A phenylalanine on a helix, with a tyrosine close by and lysines and an arginine around it, gives this target site its character: a greasy, aromatic patch in a strongly basic surface. The target is a putative endonuclease from Bacteroidota, and the sequence shown may be only one of its domains. The binder is a minibinder of 90 residues, mostly helical. Every structure here is a model, and whether a mutation strengthens, weakens or preserves binding is likewise computed, not measured.

Target sequence: MQKSWVYIITNKNSTVLYTGVTSNLQKRMFEHKSKVNKSFAAKYNCEKLVYLQEFSDVTQAIEYEKKIKAGNRARKEKLVNAQNPDWIDLSKDMILG

Starting binder sequence: DDLDNFKFDSPEELRNRLLSVLRKEEEEFDFRPEVLEKIKTYIRKRRDRGIRTVKDFRKFIKDNAPDDIGEVLNGLADDVKEQVEAEQQQ

Predicted structure:
Amino acid sequence: MQKSWVYIITNKNSTVLYTGVTSNLQKRMFEHKSKVNKSFAAKYNCEKLVYLQEFSDVTQAIEYEKKIKAGNRARKEKLVNAQNPDWIDLSKDMILG
Amino acid sequence: DDLDNFKFDSPEELRNRLLSVLRKEEEEFDFRPEVLEKIKTYIRKRRDRGIRTVKDFRKFIKDNAPDDIGEVLNGLADDVKEQVEAEQQQ
Repeated sequence: MQKSWVYIITNKNSTVLYTGVTSNLQKRMFEHKSKVNKSFAAKYNCEKLVYLQEFSDVTQAIEYEKKIKAGNRARKEKLVNAQNPDWIDLSKDMILG
Repeated sequence: DDLDNFKFDSPEELRNRLLSVLRKEEEEFDFRPEVLEKIKTYIRKRRDRGIRTVKDFRKFIKDNAPDDIGEVLNGLADDVKEQVEAEQQQ
């Protein structure tokens, strides 16, 4: 069973939110924090994982990501606040080191 | 890179390019509304009149913008430079 995740990342001051989807969450979060690729998220230092939703079906994850991206910032903030009201970095335990 | 010194035909052209890039960024990212409005204000300010290069725009940002606003403004300047580079390569 291949798991997939829809996630929201932000920068230190939470001025910018980015929504993404992945089937390899640990690798994706490492890539964002290391800035090894020149993604849009790296441009604004979006390293802090503030929202996470797991799916057992990648198609459902992709559909959910599209729904979230289509919404405004206030709707994304509601999702974050419900799951992670303190806006802590949920990926803190994912980094080996 | 000398593209920071590329001289646009007018300060208005540079301003319009920065606003155009920002509009594309809004499609991919969700900015805090009050931050977005400040970014637009810095791009439109009359105090940047006479600014026709990315280099002079970066100096304006360094002298006038808070760090979080400045970070975004410099990213937009980088995008404008990439557009100019691509146009010169056809």

The phenylalanine is the target's Phe40. Lys43 and Tyr44 share its helix, and Lys69, Arg73, Lys76 and Glu77 lie on helical segments nearby. Leu17 and Tyr18 belong to a strand, while Asn11, Asn13, Thr15, Val16, Lys38 and Asn45 sit in loops. A binder therefore meets both hydrophobic surface and abundant positive charge. The starting design is the first reference. Its modelled placement on the target is not dependable, so its contacts cannot be read residue by residue.

The first step carries two mutations in the binder, Phe29Thr in a loop and Glu71Asp in the fourth helix. In the Phe29Thr and Glu71Asp variant, the bond with the target is predicted to be weaker than in the reference, which stays as it was. Threonine is smaller and more polar than phenylalanine, and aspartate keeps the charge of glutamate on a shorter side chain. Neither version has a trustworthy pose, so the contacts explain nothing and the loss cannot be assigned to either mutation.

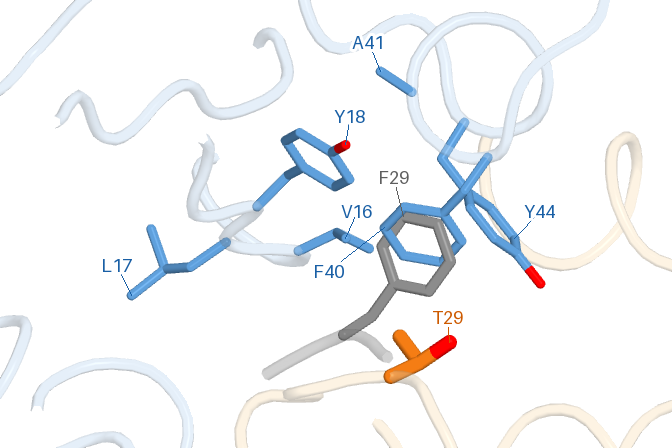
Phe29Thr, with the old side chain in gray, the new one in orange and the target's residues, among them Val16, Phe40 and Tyr44, in blue. Each close-up shows one of several predicted models, with close polar atoms joined by dashes; the discussion ignores those that don't recur across predictions.

The second step is Asp63Lys, in the binder's third helix. The thing to know about Asp63Lys is that it is predicted to leave the interaction with the target about as it was, and the reference is kept. The mutation reverses a charge, yet the new lysine finds no lasting partner on the target. A position away from the interface would behave this way, which may be all there is to it.

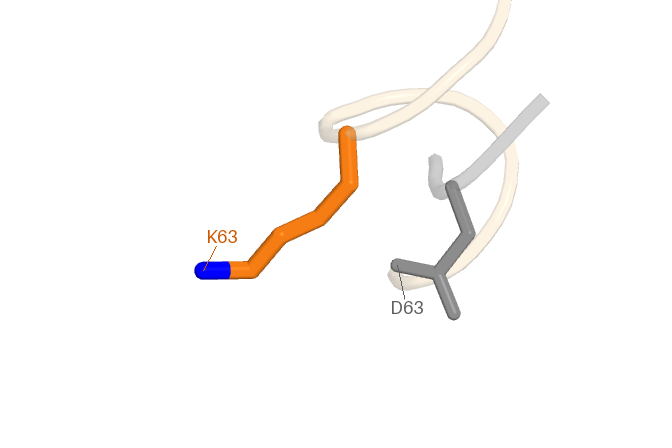
Asp63Lys, with no target residue close enough to be drawn.

The third step, Val35Gln, falls in the second helix. Bottom line on Val35Gln: poorer predicted binding, and no change of reference. A hydrophobic side chain gives way to a polar one, which may be the cost. With no reliable pose before or after, the model cannot say whether the valine serves the interface or the binder's own fold.

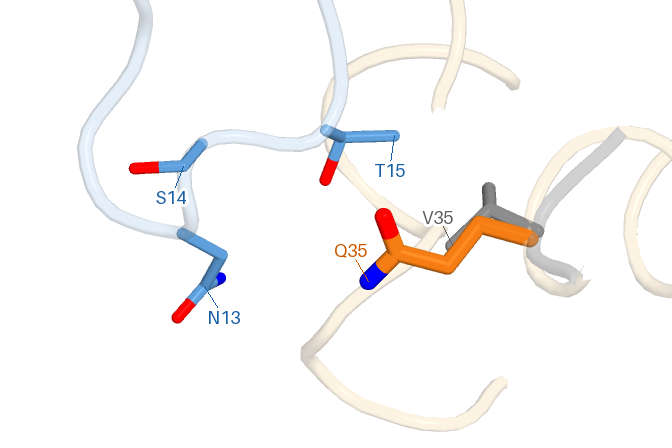
Val35Gln, with the target's Asn13, Ser14 and Thr15.

The fourth step changes two neighbors in the loop after the first helix, Asp30Phe and Phe31Gln. In the Asp30Phe and Phe31Gln variant, the bond with the target is predicted to be weaker than in the reference, which is retained. Together the mutations remove a negative charge at one position and an aromatic ring at the next, placing a new ring where the charge was. No dependable contacts exist to show which change matters.

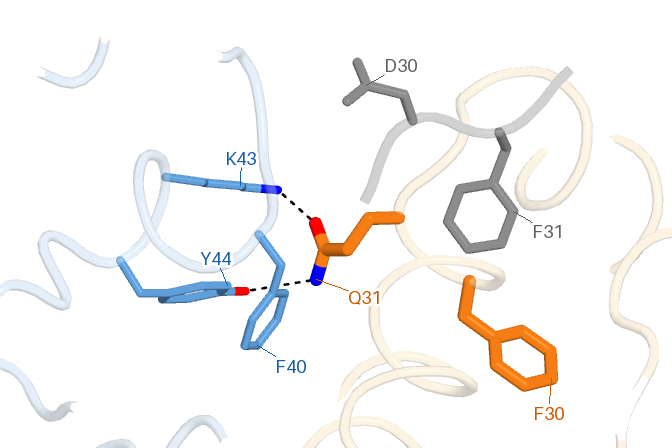
Asp30Phe and Phe31Gln, the old binder laid onto the new pose, with the target's Phe40, Lys43 and Tyr44.

The fifth step combines Glu28Gln, in the first helix, with Pro33Asp, in the second. The thing to know about Glu28Gln and Pro33Asp is that the pair is predicted to weaken the interaction with the target, so the reference stands. Glutamine is close to glutamate in size but lacks its charge, a possible handicap against so basic a surface. Pro33Asp, however, adds a negative charge and removes a rigid residue, and the two effects cannot be separated.

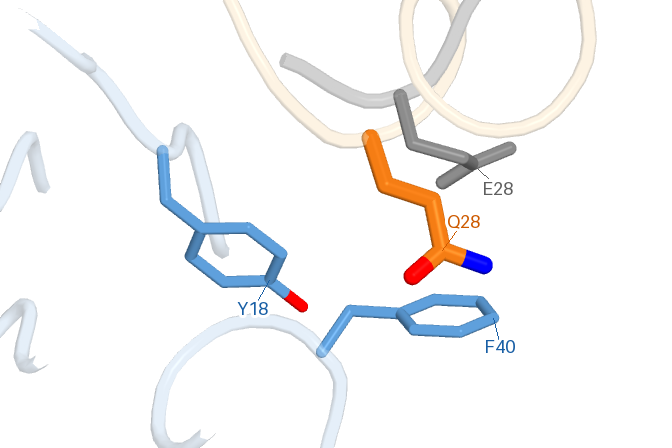
Glu28Gln, with the target's Tyr18 and Phe40.

The sixth step pairs Asp30Gln, in the loop, with Leu76Ile, in the fourth helix. Bottom line on Asp30Gln and Leu76Ile: poorer predicted binding, and the reference is unchanged. The first mutation removes a charge, while the second only reshapes a hydrophobic side chain. The lost charge looks like the larger chemical change, but without a reliable pose that remains a guess.

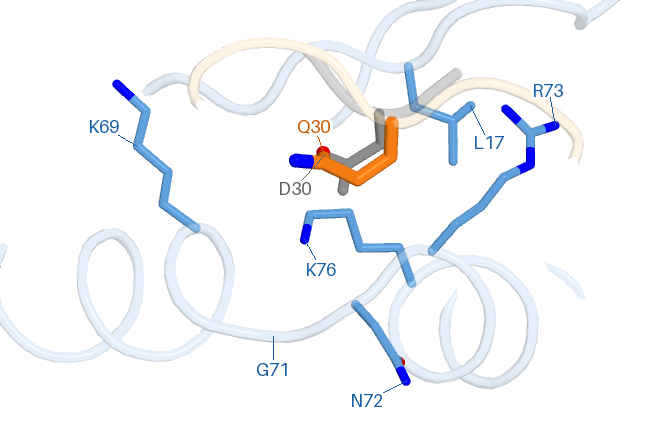
Asp30Gln, with target residues including Leu17, Arg73 and Lys76.

The seventh step is Gly75Lys, in the fourth helix. In the Gly75Lys variant, the bond with the target is predicted to be about as strong as in the reference, which is kept. Where the glycine has no readable contact, the lysine now lies against the target's Lys43 and Tyr44. Contact with the tyrosine may be offset by the like charge of Lys43, which would fit the absence of any net gain.

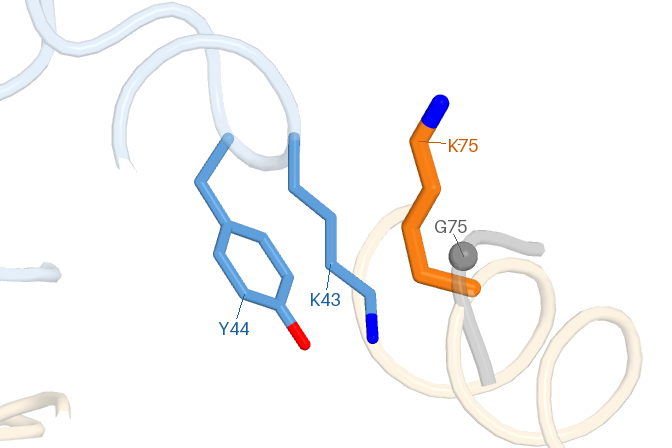
Gly75Lys, with the target's Lys43 and Tyr44.

The eighth step, Phe31Asp, returns to the loop, this time with a single mutation. The thing to know about Phe31Asp is that it is predicted to weaken the interaction with the target, and the reference remains. A large hydrophobic ring is replaced by a small charged group. Losing that hydrophobic surface is a plausible cause, although neither pose is firm enough to show what the ring touches.

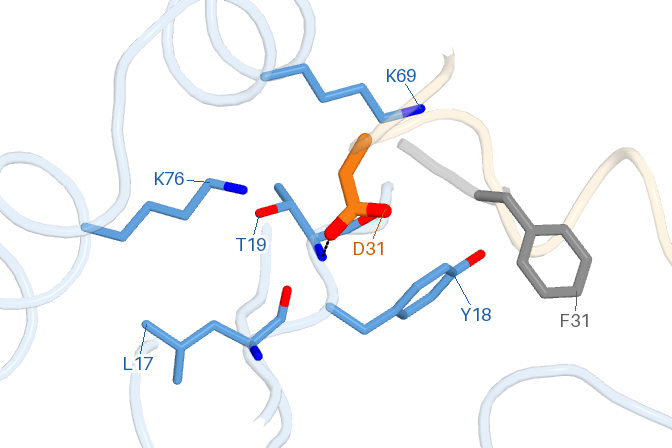
Phe31Asp, the old binder laid onto the new pose, with target residues including Leu17, Tyr18 and Lys76.

The ninth step joins Arg32Phe, in the loop, to Glu71Asn, in the fourth helix. Bottom line on Arg32Phe and Glu71Asn: poorer predicted binding, so the reference holds. One mutation removes a positive charge and the other a negative one. Either loss could matter, and the contacts, unresolved on both sides, do not choose between them.

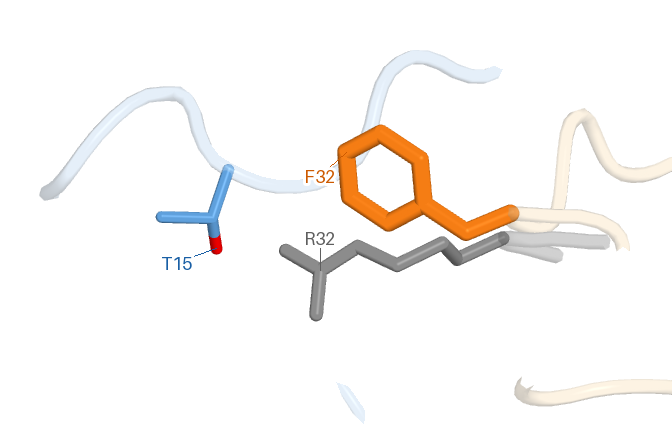
Arg32Phe, the old binder laid onto the new pose, with the target's Thr15.

The tenth step carries Leu3Tyr, in the loop at the start of the chain, and Asp79Glu, in the fourth helix. In the Leu3Tyr and Asp79Glu variant, the bond with the target is predicted to be stronger than in the reference, and this variant becomes the new reference. Tyr3 has no stable contact with the target, whereas Glu79 forms a salt bridge with the target's Lys43. Glutamate keeps the negative charge on a longer side chain, which may help it reach the lysine. The two mutations are never separated, so the gain belongs to the pair.

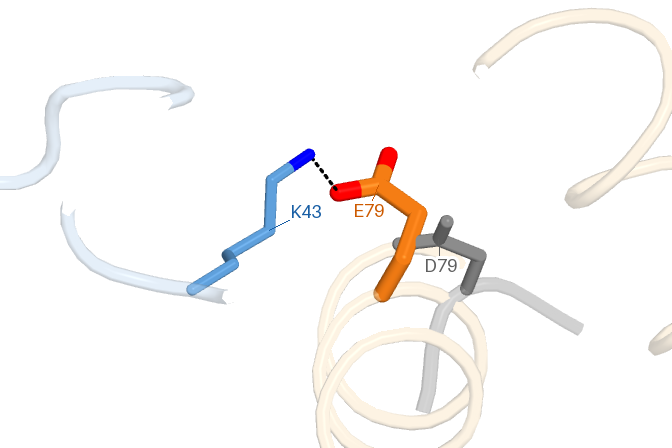
Asp79Glu, with the target's Lys43.

The eleventh step is Phe29Gly, in the loop. The thing to know about Phe29Gly is that it is predicted to strengthen the interaction with the target greatly, and it is carried forward. This is not obvious from the contacts. In the reference, Phe29 lies against the target's Val16, Tyr18, Phe40, Ala41 and Tyr44; Gly29 only grazes Leu17 and Phe40. Glu25 also loses a hydrogen bond to Tyr44, and Asp30 its contact with Leu17. In return, the binder's Phe31 settles against Phe40 and Glu82 against Lys38. Glycine's small size may let the loop sit better, but the contact changes alone do not account for so large a gain.

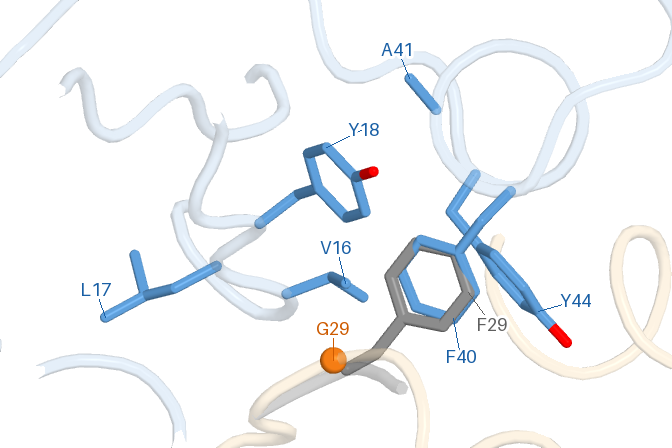
Phe29Gly, with target residues including Val16, Tyr18, Phe40 and Tyr44.

The twelfth step, Phe31Met, alters the loop residue that now covers Phe40. Bottom line on Phe31Met: much poorer predicted binding, and the reference is not replaced. Phe31 touches the target's Val16, Phe40 and Tyr44; with methionine the whole placement becomes unreliable. Methionine is hydrophobic too, so loss of greasy character is not a sufficient reason, and the contacts leave the size of the drop unexplained.

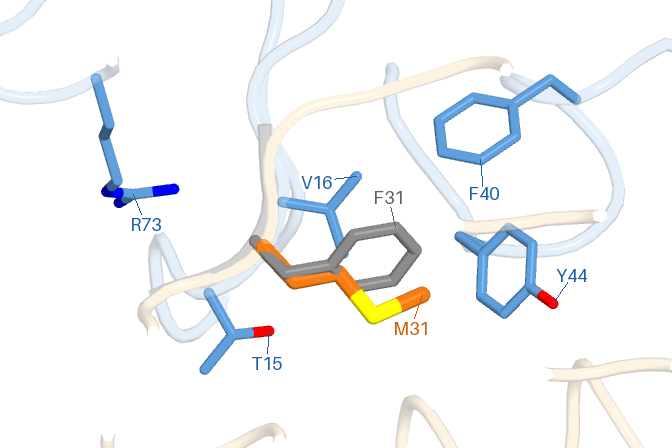
Phe31Met, with target residues including Val16, Phe40, Tyr44 and Arg73.

The thirteenth step combines Glu25Leu, in the first helix, with Asp30Met, in the loop. In the Glu25Leu and Asp30Met variant, the bond with the target is predicted to be stronger than in the reference, and the variant takes its place. Glu25 gives up a salt bridge with Lys43 and its contact with Phe40, while Leu25 keeps the contact with Tyr44. Asp30 gives up a salt bridge with Lys76, but Met30 gains contact with Val16 and Phe40 and retains backbone hydrogen bonds to Leu17 and Arg73. Nearby, Gly29 gains a backbone hydrogen bond with Arg73, and Glu28 moves from Phe40 to Lys69 and Lys76. Phe31 loses its contacts with Val16 and Phe40. Hydrophobic side chains probably suit the greasy patch better than charged ones, though the pair shares the credit.

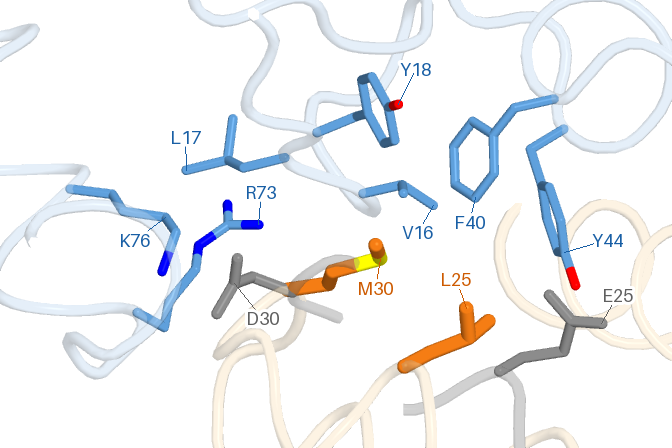
Asp30Met and Glu25Leu, with target residues including Val16, Phe40, Tyr44 and Lys76.

The fourteenth step places Phe31Asp in the loop together with Asp78Phe in the fourth helix. The thing to know about Phe31Asp and Asp78Phe is that the pair is predicted to weaken the interaction with the target severely, so the reference stays. In that reference Phe31 makes only light contact with Thr15, Val16 and Arg73, and Asp78 rests against Lys43. Afterward neither position can be placed with confidence. Removing a negative charge beside a lysine is one likely cost, but the mutations cannot be told apart.

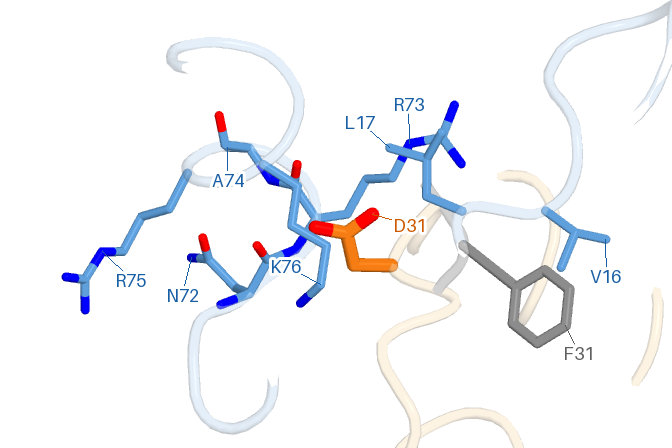
Phe31Asp, the variant laid onto the earlier design's pose, with target residues including Val16, Leu17 and Arg73.

The fifteenth step joins Glu28Lys, in the first helix, to Phe31Leu, in the loop. Bottom line on Glu28Lys and Phe31Leu: predicted binding about the same, and the reference is kept. Lys28 loses the side-chain contact with Lys69 but keeps its backbone hydrogen bond to Lys76. Leu31 makes the same light contacts as Phe31. Elsewhere, Arg32 trades its salt bridge with Glu77 for a hydrogen bond to the backbone of Asn13, Gly29 loses its bond with Arg73, and Leu25 gains contact with Phe40. These gains and losses may roughly cancel.

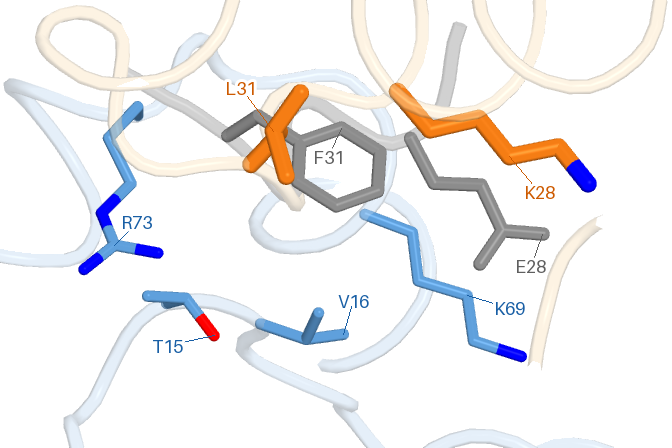
Glu28Lys and Phe31Leu, with the target's Thr15, Val16, Lys69 and Arg73.

The sixteenth step is Gly29Pro, in the loop. In the Gly29Pro variant, the bond with the target is predicted to be far weaker than in the reference, which is retained. Gly29 shares a backbone hydrogen bond with the target's Arg73, and with proline no reliable arrangement survives. Proline is bulkier and much more rigid than glycine, so the loop probably cannot keep the shape it needs.

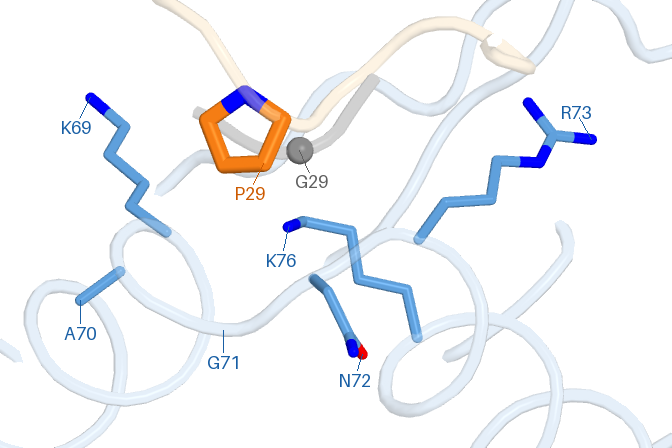
Gly29Pro, with target residues including Lys69, Gly71, Arg73 and Lys76.

The seventeenth step pairs Gly75Lys with Glu79Ala, both in the fourth helix. The thing to know about Gly75Lys and Glu79Ala is that together they are predicted to weaken the interaction with the target severely, and the reference is unchanged. Glu79 touches Lys43 and Tyr44 and hydrogen-bonds to the tyrosine; alanine has neither the charge nor the reach to do this. Gly75Lys alone is roughly neutral in the starting design, which points toward Glu79Ala but does not prove it, because the reference has since changed.

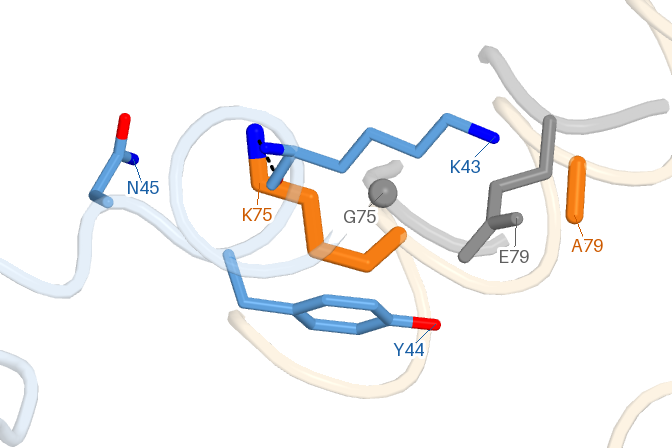
Gly75Lys and Glu79Ala, with the target's Lys43, Tyr44 and Asn45.

The eighteenth step, Met30Trp, enlarges the loop residue beside the aromatic patch. Bottom line on Met30Trp: poorer predicted binding, and the reference stands. Trp30 actually touches more of the target, reaching Val16, Tyr18, Phe40 and Tyr44, and it keeps the backbone hydrogen bond to Arg73. It loses the one with Leu17, however, and farther away Glu82 and Glu85 lose their contacts with Lys38. The bulk of tryptophan may shift the binder enough to cost more than the added contact returns.

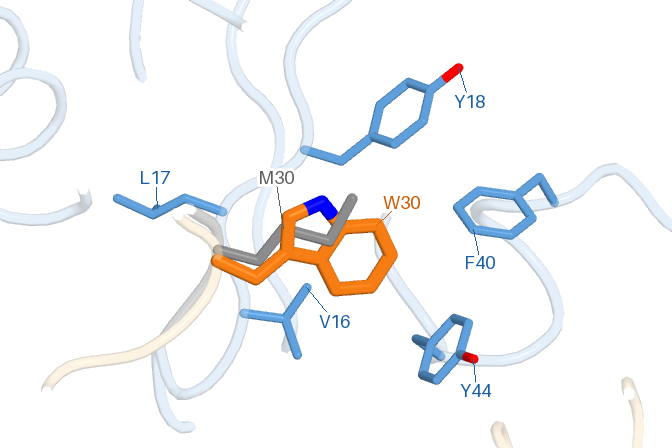
Met30Trp, with target residues including Val16, Leu17, Phe40 and Tyr44.

The best design overall is thus the reference set at the thirteenth step. It carries Leu3Tyr, Glu25Leu, Phe29Gly, Asp30Met and Asp79Glu, and its predicted binding is far stronger than that of the start, with a confidently modelled interface.

Final binder sequence: DDYDNFKFDSPEELRNRLLSVLRKLEEEGMFRPEVLEKIKTYIRKRRDRGIRTVKDFRKFIKDNAPDDIGEVLNGLADEVKEQVEAEQQQ

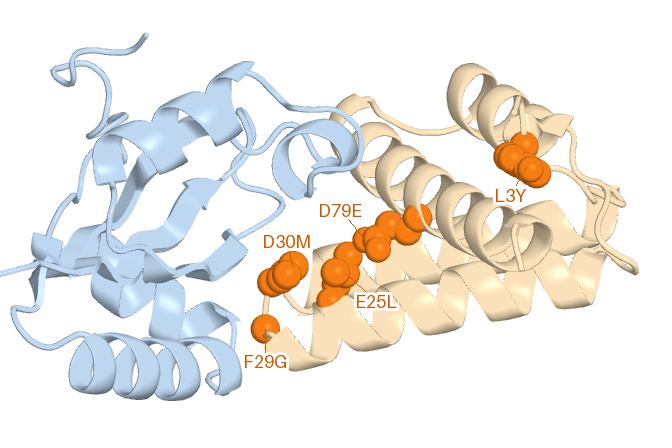
The whole final complex, with the target in pale blue, the binder in pale orange and the side chains that differ from the start as orange spheres.

What the predictions favor at this site is a hydrophobic loop beside an acidic helix. In the loop, position 29 favors glycine: proline is strongly disfavored, and threonine fares poorly, though only alongside a second mutation. Position 30 favors a hydrophobic side chain of moderate size. Methionine, introduced together with Leu25, covers the target's Val16 and Phe40 while the backbone bonds to Leu17 and Arg73; tryptophan adds contact but is predicted to bind less well. Leu25 meets Tyr44. Position 31 is less settled. Aspartate is unfavorable there, and so is methionine, while leucine appears tolerable in the later design, where the residue touches little.

On the fourth helix, the binder needs negative charge facing the target's lysines. Glu79 and Glu82 serve Lys43, Glu85 serves Lys38, and Asp78 lies against Lys43. Leu76 covers Tyr44, Val72 meets Thr15, and Glu71 hydrogen-bonds to Asn11 and Asn45. Changes at 71, 76, 78 and 79 that accompany weaker predictions always come with another mutation, so keeping these residues is prudent rather than proven. Arg32 is the exception to the acidic rule: it pairs with the target's Glu77, despite lying close to Arg73.

The things to avoid are a rigid residue at 29, a charge at 31, excess bulk at 30 and the loss of acidic groups near Lys43. More contact is not automatically better: Phe29Gly gives up contact and is predicted to gain, while Met30Trp adds contact and is predicted to lose.